Q: What is the starting design, and how does it sit on its target?

A: It is an antibody Fv directed at a FeoA family protein from Staphylococcus aureus.

Target sequence: HGGVIPRNNEYKEKYITTILNYEPGDIVTIKRVRDNTDLLIYLSSKDISIGNEVEILSKDEMNKVIIINRNDYVIIVSYENAINMFAEK

Starting design: VH: EVQLVESGGGLVQPGRSLTLSCGASGFPFGNYLMHWVRQAPGKGLEWVSGISSGGGYKGYADSVKGRFIISRDNAKNSLYLHMRSLTAEDTALYYCAKFVGPSRRRKPRKTYWGQGTLVTVSS VL: QSVLTQPPSVSAAPGQKVAISCSGSTSNSIKLGESWYQQFPGTAPKLLLYDVNKRPSGIPDRFSGSKSGTSATLGITGLQTGDEAVYFCSTLEVTSQAILFGGGTKLTVL

Modelled complex:
Amino acid sequence: HGGVIPRNNEYKEKYITTILNYEPGDIVTIKRVRDNTDLLIYLSSKDISIGNEVEILSKDEMNKVIIINRNDYVIIVSYENAINMFAEK
Amino acid sequence: EVQLVESGGGLVQPGRSLTLSCGASGFPFGNYLMHWVRQAPGKGLEWVSGISSGGGYKGYADSVKGRFIISRDNAKNSLYLHMRSLTAEDTALYYCAKFVGPSRRRKPRKTYWGQGTLVTVSS
Amino acid sequence: QSVLTQPPSVSAAPGQKVAISCSGSTSNSIKLGESWYQQFPGTAPKLLLYDVNKRPSGIPDRFSGSKSGTSATLGITGLQTGDEAVYFCSTLEVTSQAILFGGGTKLTVL
Repeated sequence: HGGVIPRNNEYKEKYITTILNYEPGDIVTIKRVRDNTDLLIYLSSKDISIGNEVEILSKDEMNKVIIINRNDYVIIVSYENAINMFAEK
Repeated sequence: EVQLVESGGGLVQPGRSLTLSCGASGFPFGNYLMHWVRQAPGKGLEWVSGISSGGGYKGYADSVKGRFIISRDNAKNSLYLHMRSLTAEDTALYYCAKFVGPSRRRKPRKTYWGQGTLVTVSS
Repeated sequence: QSVLTQPPSVSAAPGQKVAISCSGSTSNSIKLGESWYQQFPGTAPKLLLYDVNKRPSGIPDRFSGSKSGTSATLGITGLQTGDEAVYFCSTLEVTSQAILFGGGTKLTVL
């Protein structure tokens, strides 16, 4: 999955920031999705993949979801899934 | 210049089928969620259907669910609405549209509408 | 499906101001991107405001928008006879990706 280059430990540490760790207004590129078949199927069903740029719109602490926008397609992602989606600015 | 041009409307009898087309130009059509919106004569706007950029998600209003199918062909910059089992309540001007989503960006963003194609369902 | 409620009509004299309300139902669905459209007879709707209060290029600042809770408001000041039209609010229902529209408000400038 996402971004692994031949030096395993170095690449795991390179992609440590998840989409949940960014703030509303940030524009980030999805770089890695932790090995989770259900999450990958879910993202594919929403036309979201590694390399896509998304905007962090808001975080809803009560419902534990993050809302993101890819090209005017707005998606709700649970915190549980968001911690498996690694991204860079 | 952005253009959305609908076609395929006309007069049809109840129970029949009709396919609407929308040709897009002047923007990266394949990157965006696209919609059909209709307006019955003298009435308000009603969202009909939407389709994500890759076609992975398709949504329908309750009034058309099971009867209408939205599709797209990004290589042809085209959006389609296949309408089956038409009734008089489907009589409307059908618009192809791209709506602006919420964003914290300052960059200008635009909604695009076509001019619509008229569907009249009458016996 | 969720409903956005607008008054069916409002009226005011030239030079005056009006406010047009748009109320959503209280529901668990997340609604974002409140927008307003102006429609003259025989034409497609024209975007006046998006994202609550942002004006596209070419829309004068006498058109303004605000939101409080589930209610959005379009304000129009310095009314002109050319403002006679139907005004629709809309919002995105995020889960379904539906664009919800209000029923429209007919503005008469007397």

All structures here, and all gains, losses and ties, are computed rather than measured. Numbering is sequential along each chain. Binder residues carry VH or VL, and the rest belong to the target.

CDR-H2 hydrogen-bonds to loop residue Asp47, while CDR-H1 meets Asn71 and Tyr73. CDR-H3 forms salt bridges with Asp72 and reaches across to Glu55 and Leu57. VL covers the hydrophobic strand residues Ile67, Val74 and Ile76.

Q: What does VH Tyr32→His do in CDR-H1?

A: Predicted binding is essentially unchanged. The tyrosine packs against Asn71, whereas histidine hydrogen-bonds to Asp72, and VH Ser52 loses its packing on Tyr73. The exchange appears even, so the starting design remains the running best.

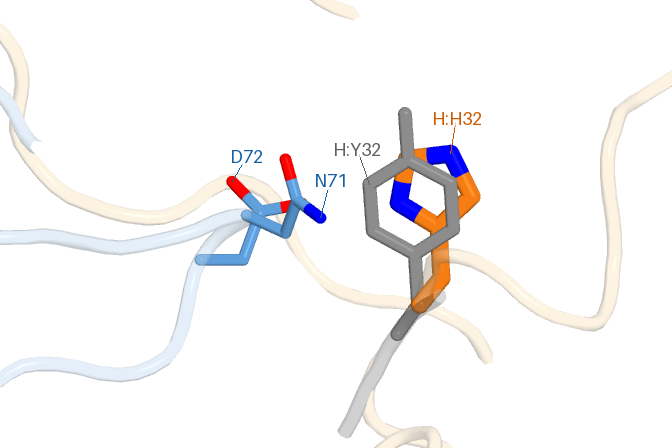
VH Tyr32→His beside Asn71 and Asp72, with the old side chain gray, the new one orange and target residues blue. Here and below, any dashes link polar atoms that lie close in one sampled model; the text counts only contacts that most of the models share.

Q: And VH Val100→Ala, in CDR-H3?

A: Predicted affinity holds steady. Either side chain only grazes Asp72. Contacts appear elsewhere, including a salt bridge from VH Arg109 to Glu55, but bring no clear benefit, and the swap is dropped.

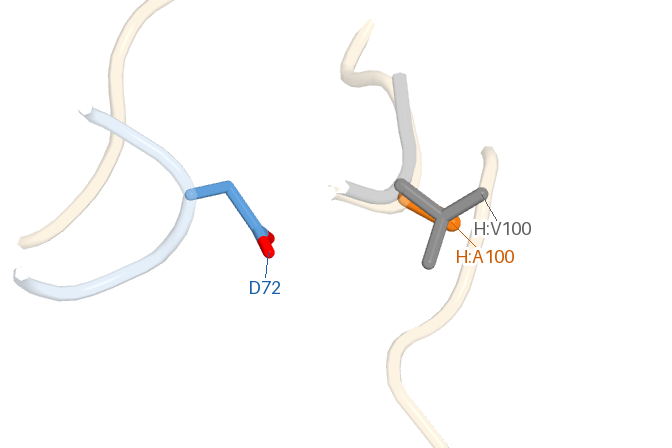
VH Val100→Ala near Asp72.

Q: What about VH Tyr32→Ile?

A: This also leaves predicted binding about the same and is not kept. Isoleucine gives up the Asn71 contact and the pose shifts, costing contacts with Asp47 and Tyr73. A new salt bridge from VH Arg106 to Asp72 may compensate.

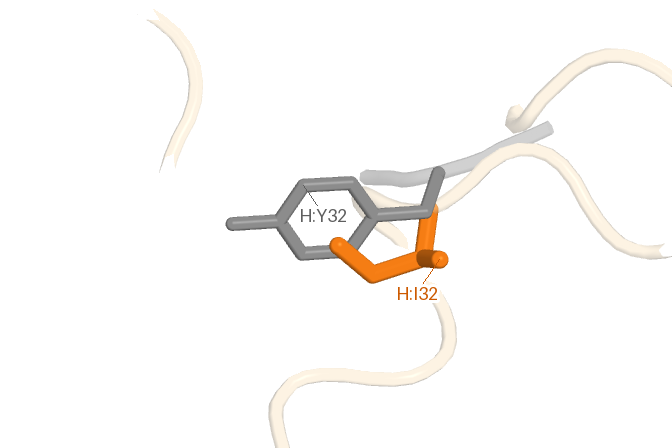
VH Tyr32→Ile, with the old binder overlaid on the new pose and no target residue near enough to draw.

Q: How do VL Val94→Ile and VL Gln97→Leu fare together in CDR-L3?

A: Predicted binding is reduced. Originally the valine rests on Val74 and Ile76, and the glutamine lies against Tyr73 while hydrogen-bonding to the Val74 backbone. Leucine's side chain cannot make that bond, but the variant has no reliable pose, so the cause is uncertain.

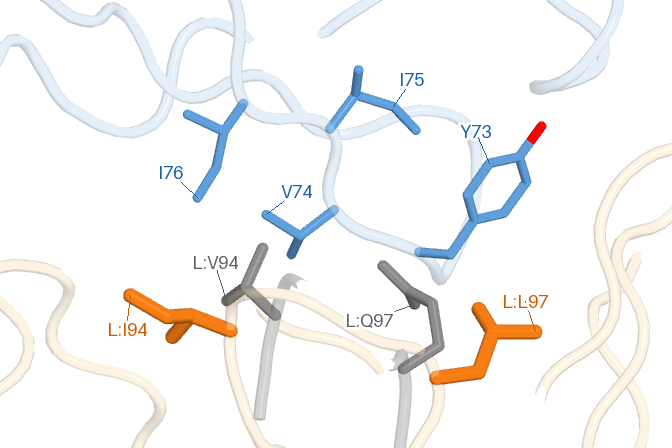
VL Val94→Ile and VL Gln97→Leu beside Tyr73, Val74 and Ile76.

Q: What happens with VH Tyr57→Asn in CDR-H2?

A: Predicted affinity hardly moves. Tyrosine only brushes Ser45 through Asp47 and Tyr73, while asparagine packs against Tyr73 and hydrogen-bonds to it. The pose shifts, however, and VH Leu33 and VH Ser52 leave that ring, perhaps cancelling the gain. The running best stands.

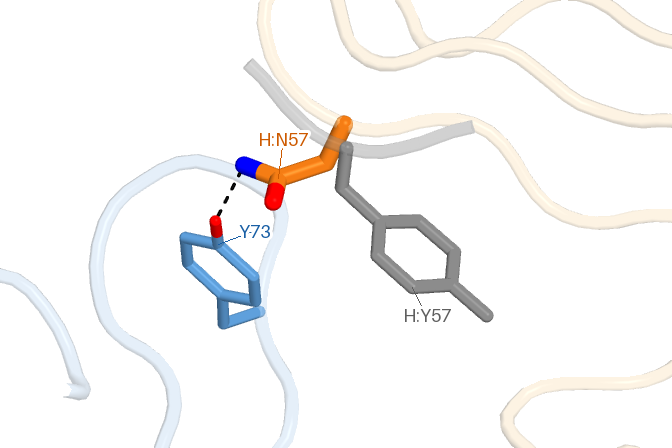
VH Tyr57→Asn beside Tyr73, with the old binder overlaid on the new pose.

Q: And VH Gly101→Ser in CDR-H3?

A: Predicted binding stays level, and glycine is retained. Serine hydrogen-bonds to Asp72, which the glycine backbone already does. VH Leu33 gains packing on Asp72, but VH Ser52 and VH Gly54 lose their bonds to Asp47.

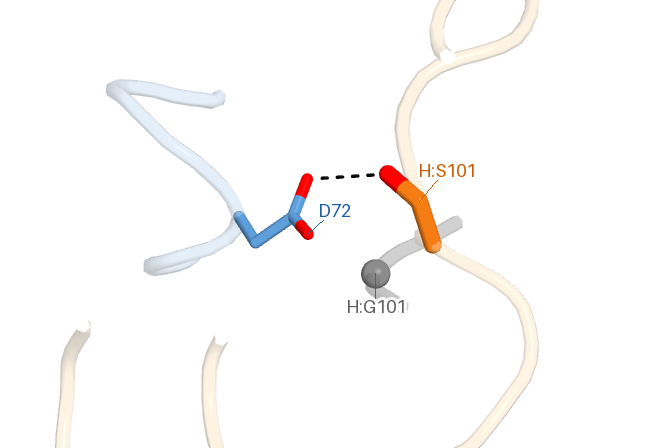
VH Gly101→Ser beside Asp72.

Q: What comes of VH Ser53→Pro in CDR-H2?

A: Predicted affinity increases. Serine scarcely reaches Asp47 and Arg70, whereas the proline ring packs against Arg70 and Tyr73. VH Ser52 and VH Lys98 also gain packing on Asp47 and Asp72, respectively. Proline probably supplies nonpolar surface while steadying the loop. This becomes the running best.

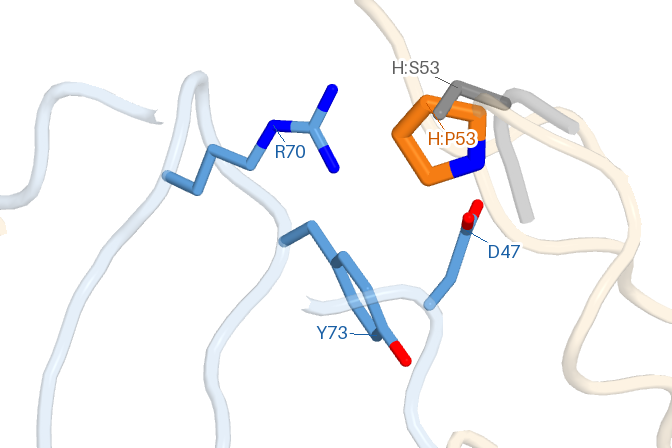
VH Ser53→Pro among Asp47, Arg70 and Tyr73.

Q: How does a round with VH Val100→Leu and VL Val94→Asn go?

A: Predicted affinity falls. The leucine, like the valine it replaces, hardly meets Asp72. The polar asparagine loses Val74 and only skims Ile76, which VL Ile30 also releases. Poorer cover of this hydrophobic patch is a plausible cause, though neither swap is isolated.

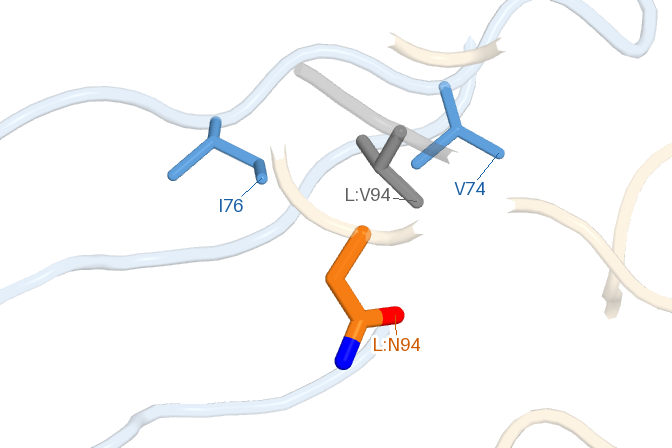
VL Val94→Asn near Val74 and Ile76.

Q: What about VH Arg104→His in CDR-H3?

A: It is predicted to improve binding. Histidine preserves arginine's packing on Pro24 and Gly25, its backbone hydrogen bond to Glu55 and its bond to the Leu57 backbone. It adds packing on Glu55 and Leu57, suggesting that a compact ring fits better than a long, flexible chain. Although VL Ile30 slips off Ile76, the swap joins VH Pro53 in the running best.

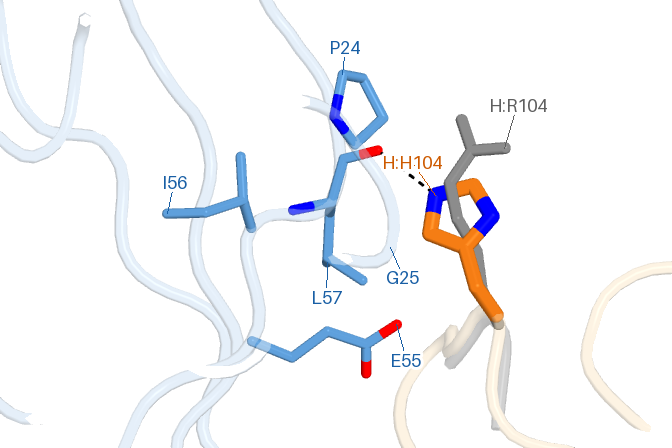
VH Arg104→His among Pro24, Gly25, Glu55 and Leu57.

Q: And VH Asn31→Asp in CDR-H1?

A: Predicted binding is effectively unchanged. In the running best this asparagine is only marginally in contact with Asn71, as is the aspartate, so the charge has little to engage. A backbone bond between VH Tyr57 and Ser45 disappears, and the swap is set aside.

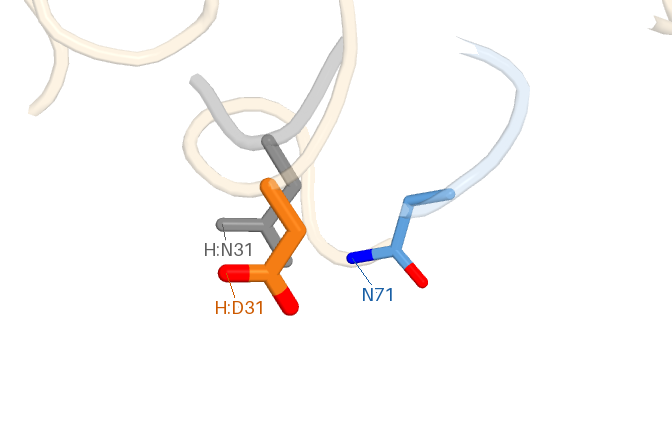
VH Asn31→Asp near Asn71.

Q: What follows from VH Leu33→Tyr with VH Pro102→Ala?

A: Predicted affinity decreases sharply. Tyrosine packs on Tyr73 as leucine does. Alanine, though, loses proline's contact with Val74 and its backbone hydrogen bond to Asn69, and merely grazes Leu57. That points toward the proline swap without excluding the tyrosine.

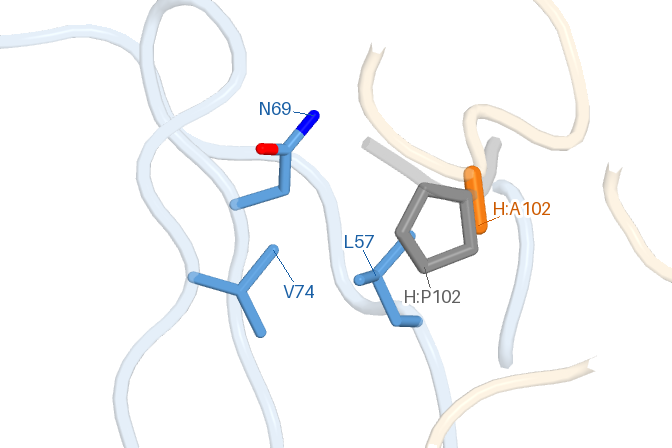
VH Pro102→Ala near Leu57, Asn69 and Val74.

Q: And VH Pro102→Phe alone?

A: Predicted binding is greatly reduced. Phenylalanine retains the Asn69 bond and packs on Leu57, but loses Val74, while VH Lys98 stops packing on Asp72. The alanine variant shares both losses, so proline's fit against Val74 and its restraint of CDR-H3 probably matter.

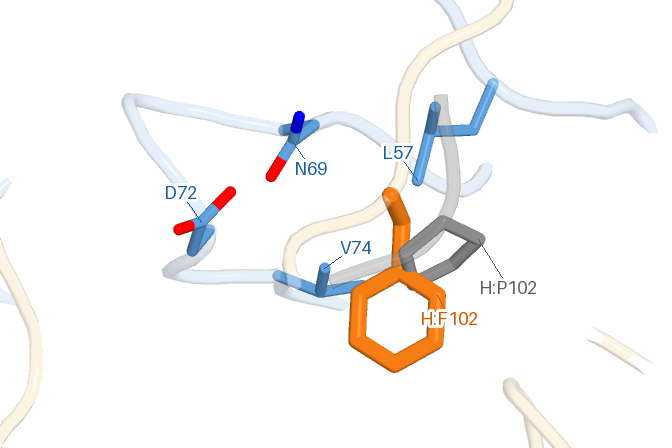
VH Pro102→Phe among Leu57, Asn69, Asp72 and Val74.

Q: What do VH Gly55→Leu and VH Phe99→Tyr do?

A: They are predicted to impair binding severely. Leucine preserves the backbone bond to Asp47, and either aromatic residue scarcely touches Asp72. Elsewhere some contacts form and others break, including that of VH Pro53 with Tyr73. These changes do not readily explain so large a drop.

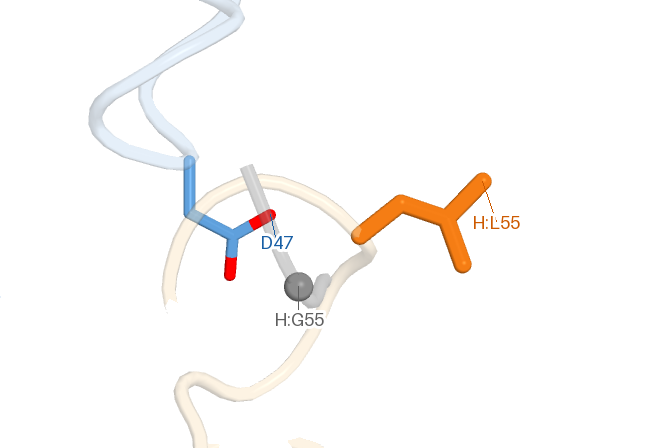
VH Gly55→Leu beside Asp47.

Q: How about VH Phe99→Thr with VL Gln97→Ala?

A: Predicted affinity falls steeply, and no trustworthy pose emerges. Alanine lacks the amide that bonds to the Val74 backbone. The phenylalanine has little target contact but might support CDR-H3. Either swap could be responsible.

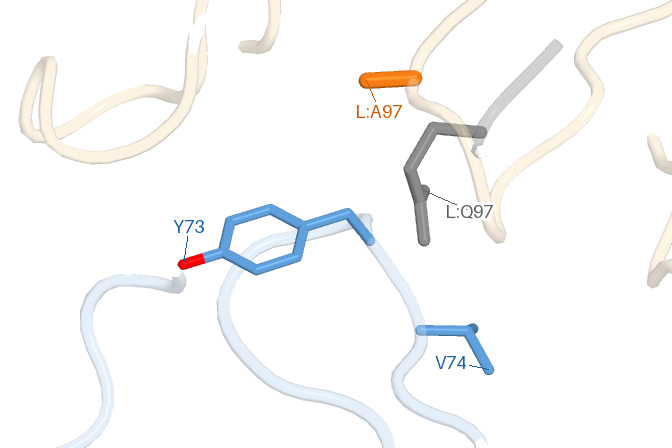
VL Gln97→Ala near Tyr73 and Val74.

Q: What does VH Ser103→Thr change?

A: Predicted binding is about the same, so serine stays. Both hydroxyls hydrogen-bond to Glu55, and the extra methyl seems tolerated. VL Ile30 regains Ile76, while contacts with Ser45 and Ile27 lapse.

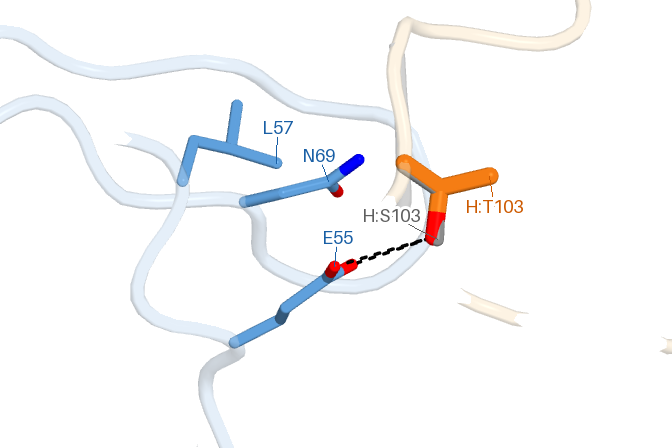
VH Ser103→Thr near Glu55, Leu57 and Asn69.

Q: And VL Val94→Tyr?

A: This is predicted to diminish binding. Tyrosine hydrogen-bonds to Asp60 and packs on Ile67 and Ile76, yet gives up valine's contact with Val74. A close fit to that strand seems worth more than added reach.

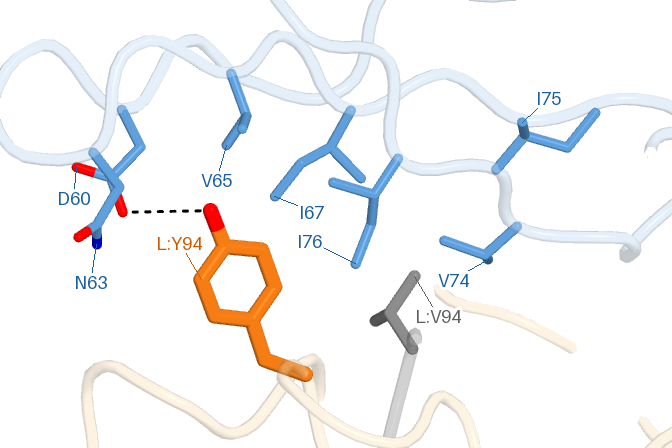
VL Val94→Tyr near Asp60, Ile67, Val74 and Ile76.

Q: What happens with VH Arg105→Phe and VL Leu32→Tyr?

A: Predicted affinity decreases. Phenylalanine keeps the packing on Ile27 and adds Gly25 and Glu55, but forfeits arginine's salt bridge to Glu53. In CDR-L1, tyrosine retains leucine's Ile67 contact and hydrogen-bonds to Ser58. Losing a positive charge beside acidic residues may be the cost, though the pairing leaves that open.

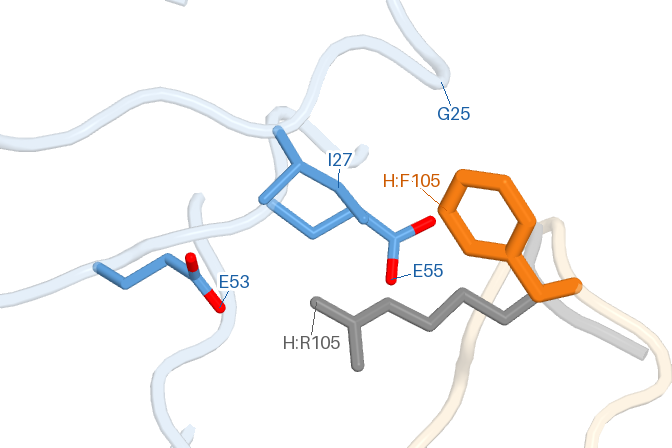
VH Arg105→Phe near Gly25, Ile27, Glu53 and Glu55.

Q: And VH Gly56→Leu with VH Tyr57→Val in CDR-H2?

A: The pair is predicted to boost binding and becomes the running best. Leucine packs on Asp47 in place of glycine's backbone bond, and valine packs on Lys46 in place of tyrosine's backbone bond to Ser45. VH Asn31 also regains its backbone bond to Asn71. Aliphatic side chains may suit the carbon-rich stems of these charged residues at the helix end, but the credit cannot be divided.

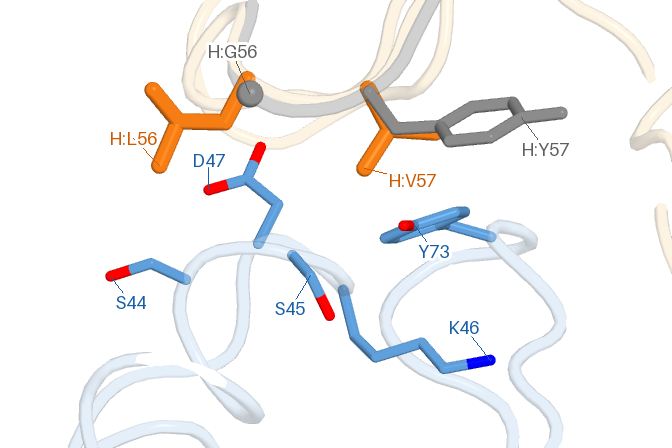
VH Gly56→Leu and VH Tyr57→Val near Ser45, Lys46, Asp47 and Tyr73.

Q: Which design comes out best overall?

A: The one carrying VH Ser53→Pro, VH Gly56→Leu, VH Tyr57→Val and VH Arg104→His. Its predicted binding is greatly improved over the start, and its interface is modelled with confidence.

Final design: VH: EVQLVESGGGLVQPGRSLTLSCGASGFPFGNYLMHWVRQAPGKGLEWVSGISPGGLVKGYADSVKGRFIISRDNAKNSLYLHMRSLTAEDTALYYCAKFVGPSHRRKPRKTYWGQGTLVTVSS VL: QSVLTQPPSVSAAPGQKVAISCSGSTSNSIKLGESWYQQFPGTAPKLLLYDVNKRPSGIPDRFSGSKSGTSATLGITGLQTGDEAVYFCSTLEVTSQAILFGGGTKLTVL

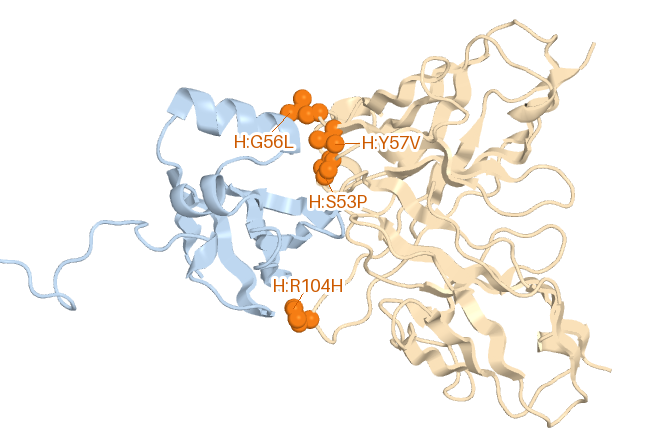
The final complex, with the target pale blue, the binder pale orange and the side chains that differ from the start as orange spheres.

Q: What does this target want from a binder?

A: The predictions favor closer packing around an existing polar framework. In CDR-H2, that means proline at VH 53 against Arg70 and Tyr73, and the aliphatic pair VH Leu56 and VH Val57 against Asp47 and Lys46, with VH Ser52, VH Gly54 and VH Gly55 hydrogen-bonding to Asp47.

In CDR-H3, they favor proline at VH 102 on Val74, a small hydroxyl side chain at VH 103 for Glu55, and a compact histidine ring at VH 104. Positive VH Lys98 and VH Arg109 pair with Asp72. The hydrophobic strands suit small, nonpolar VL Val94, with VL Gln97 bonding to the Val74 backbone.

The swaps tried at VH 31, 32, 100 and 101 offer no predicted gain. The predictions argue against replacing VH Pro102 or putting a bulky residue at VL 94, even one that adds a hydrogen bond. Changes to VH Gly55, VH Phe99, VH Arg105 and VL Gln97 also warrant caution, although that evidence comes only from paired swaps.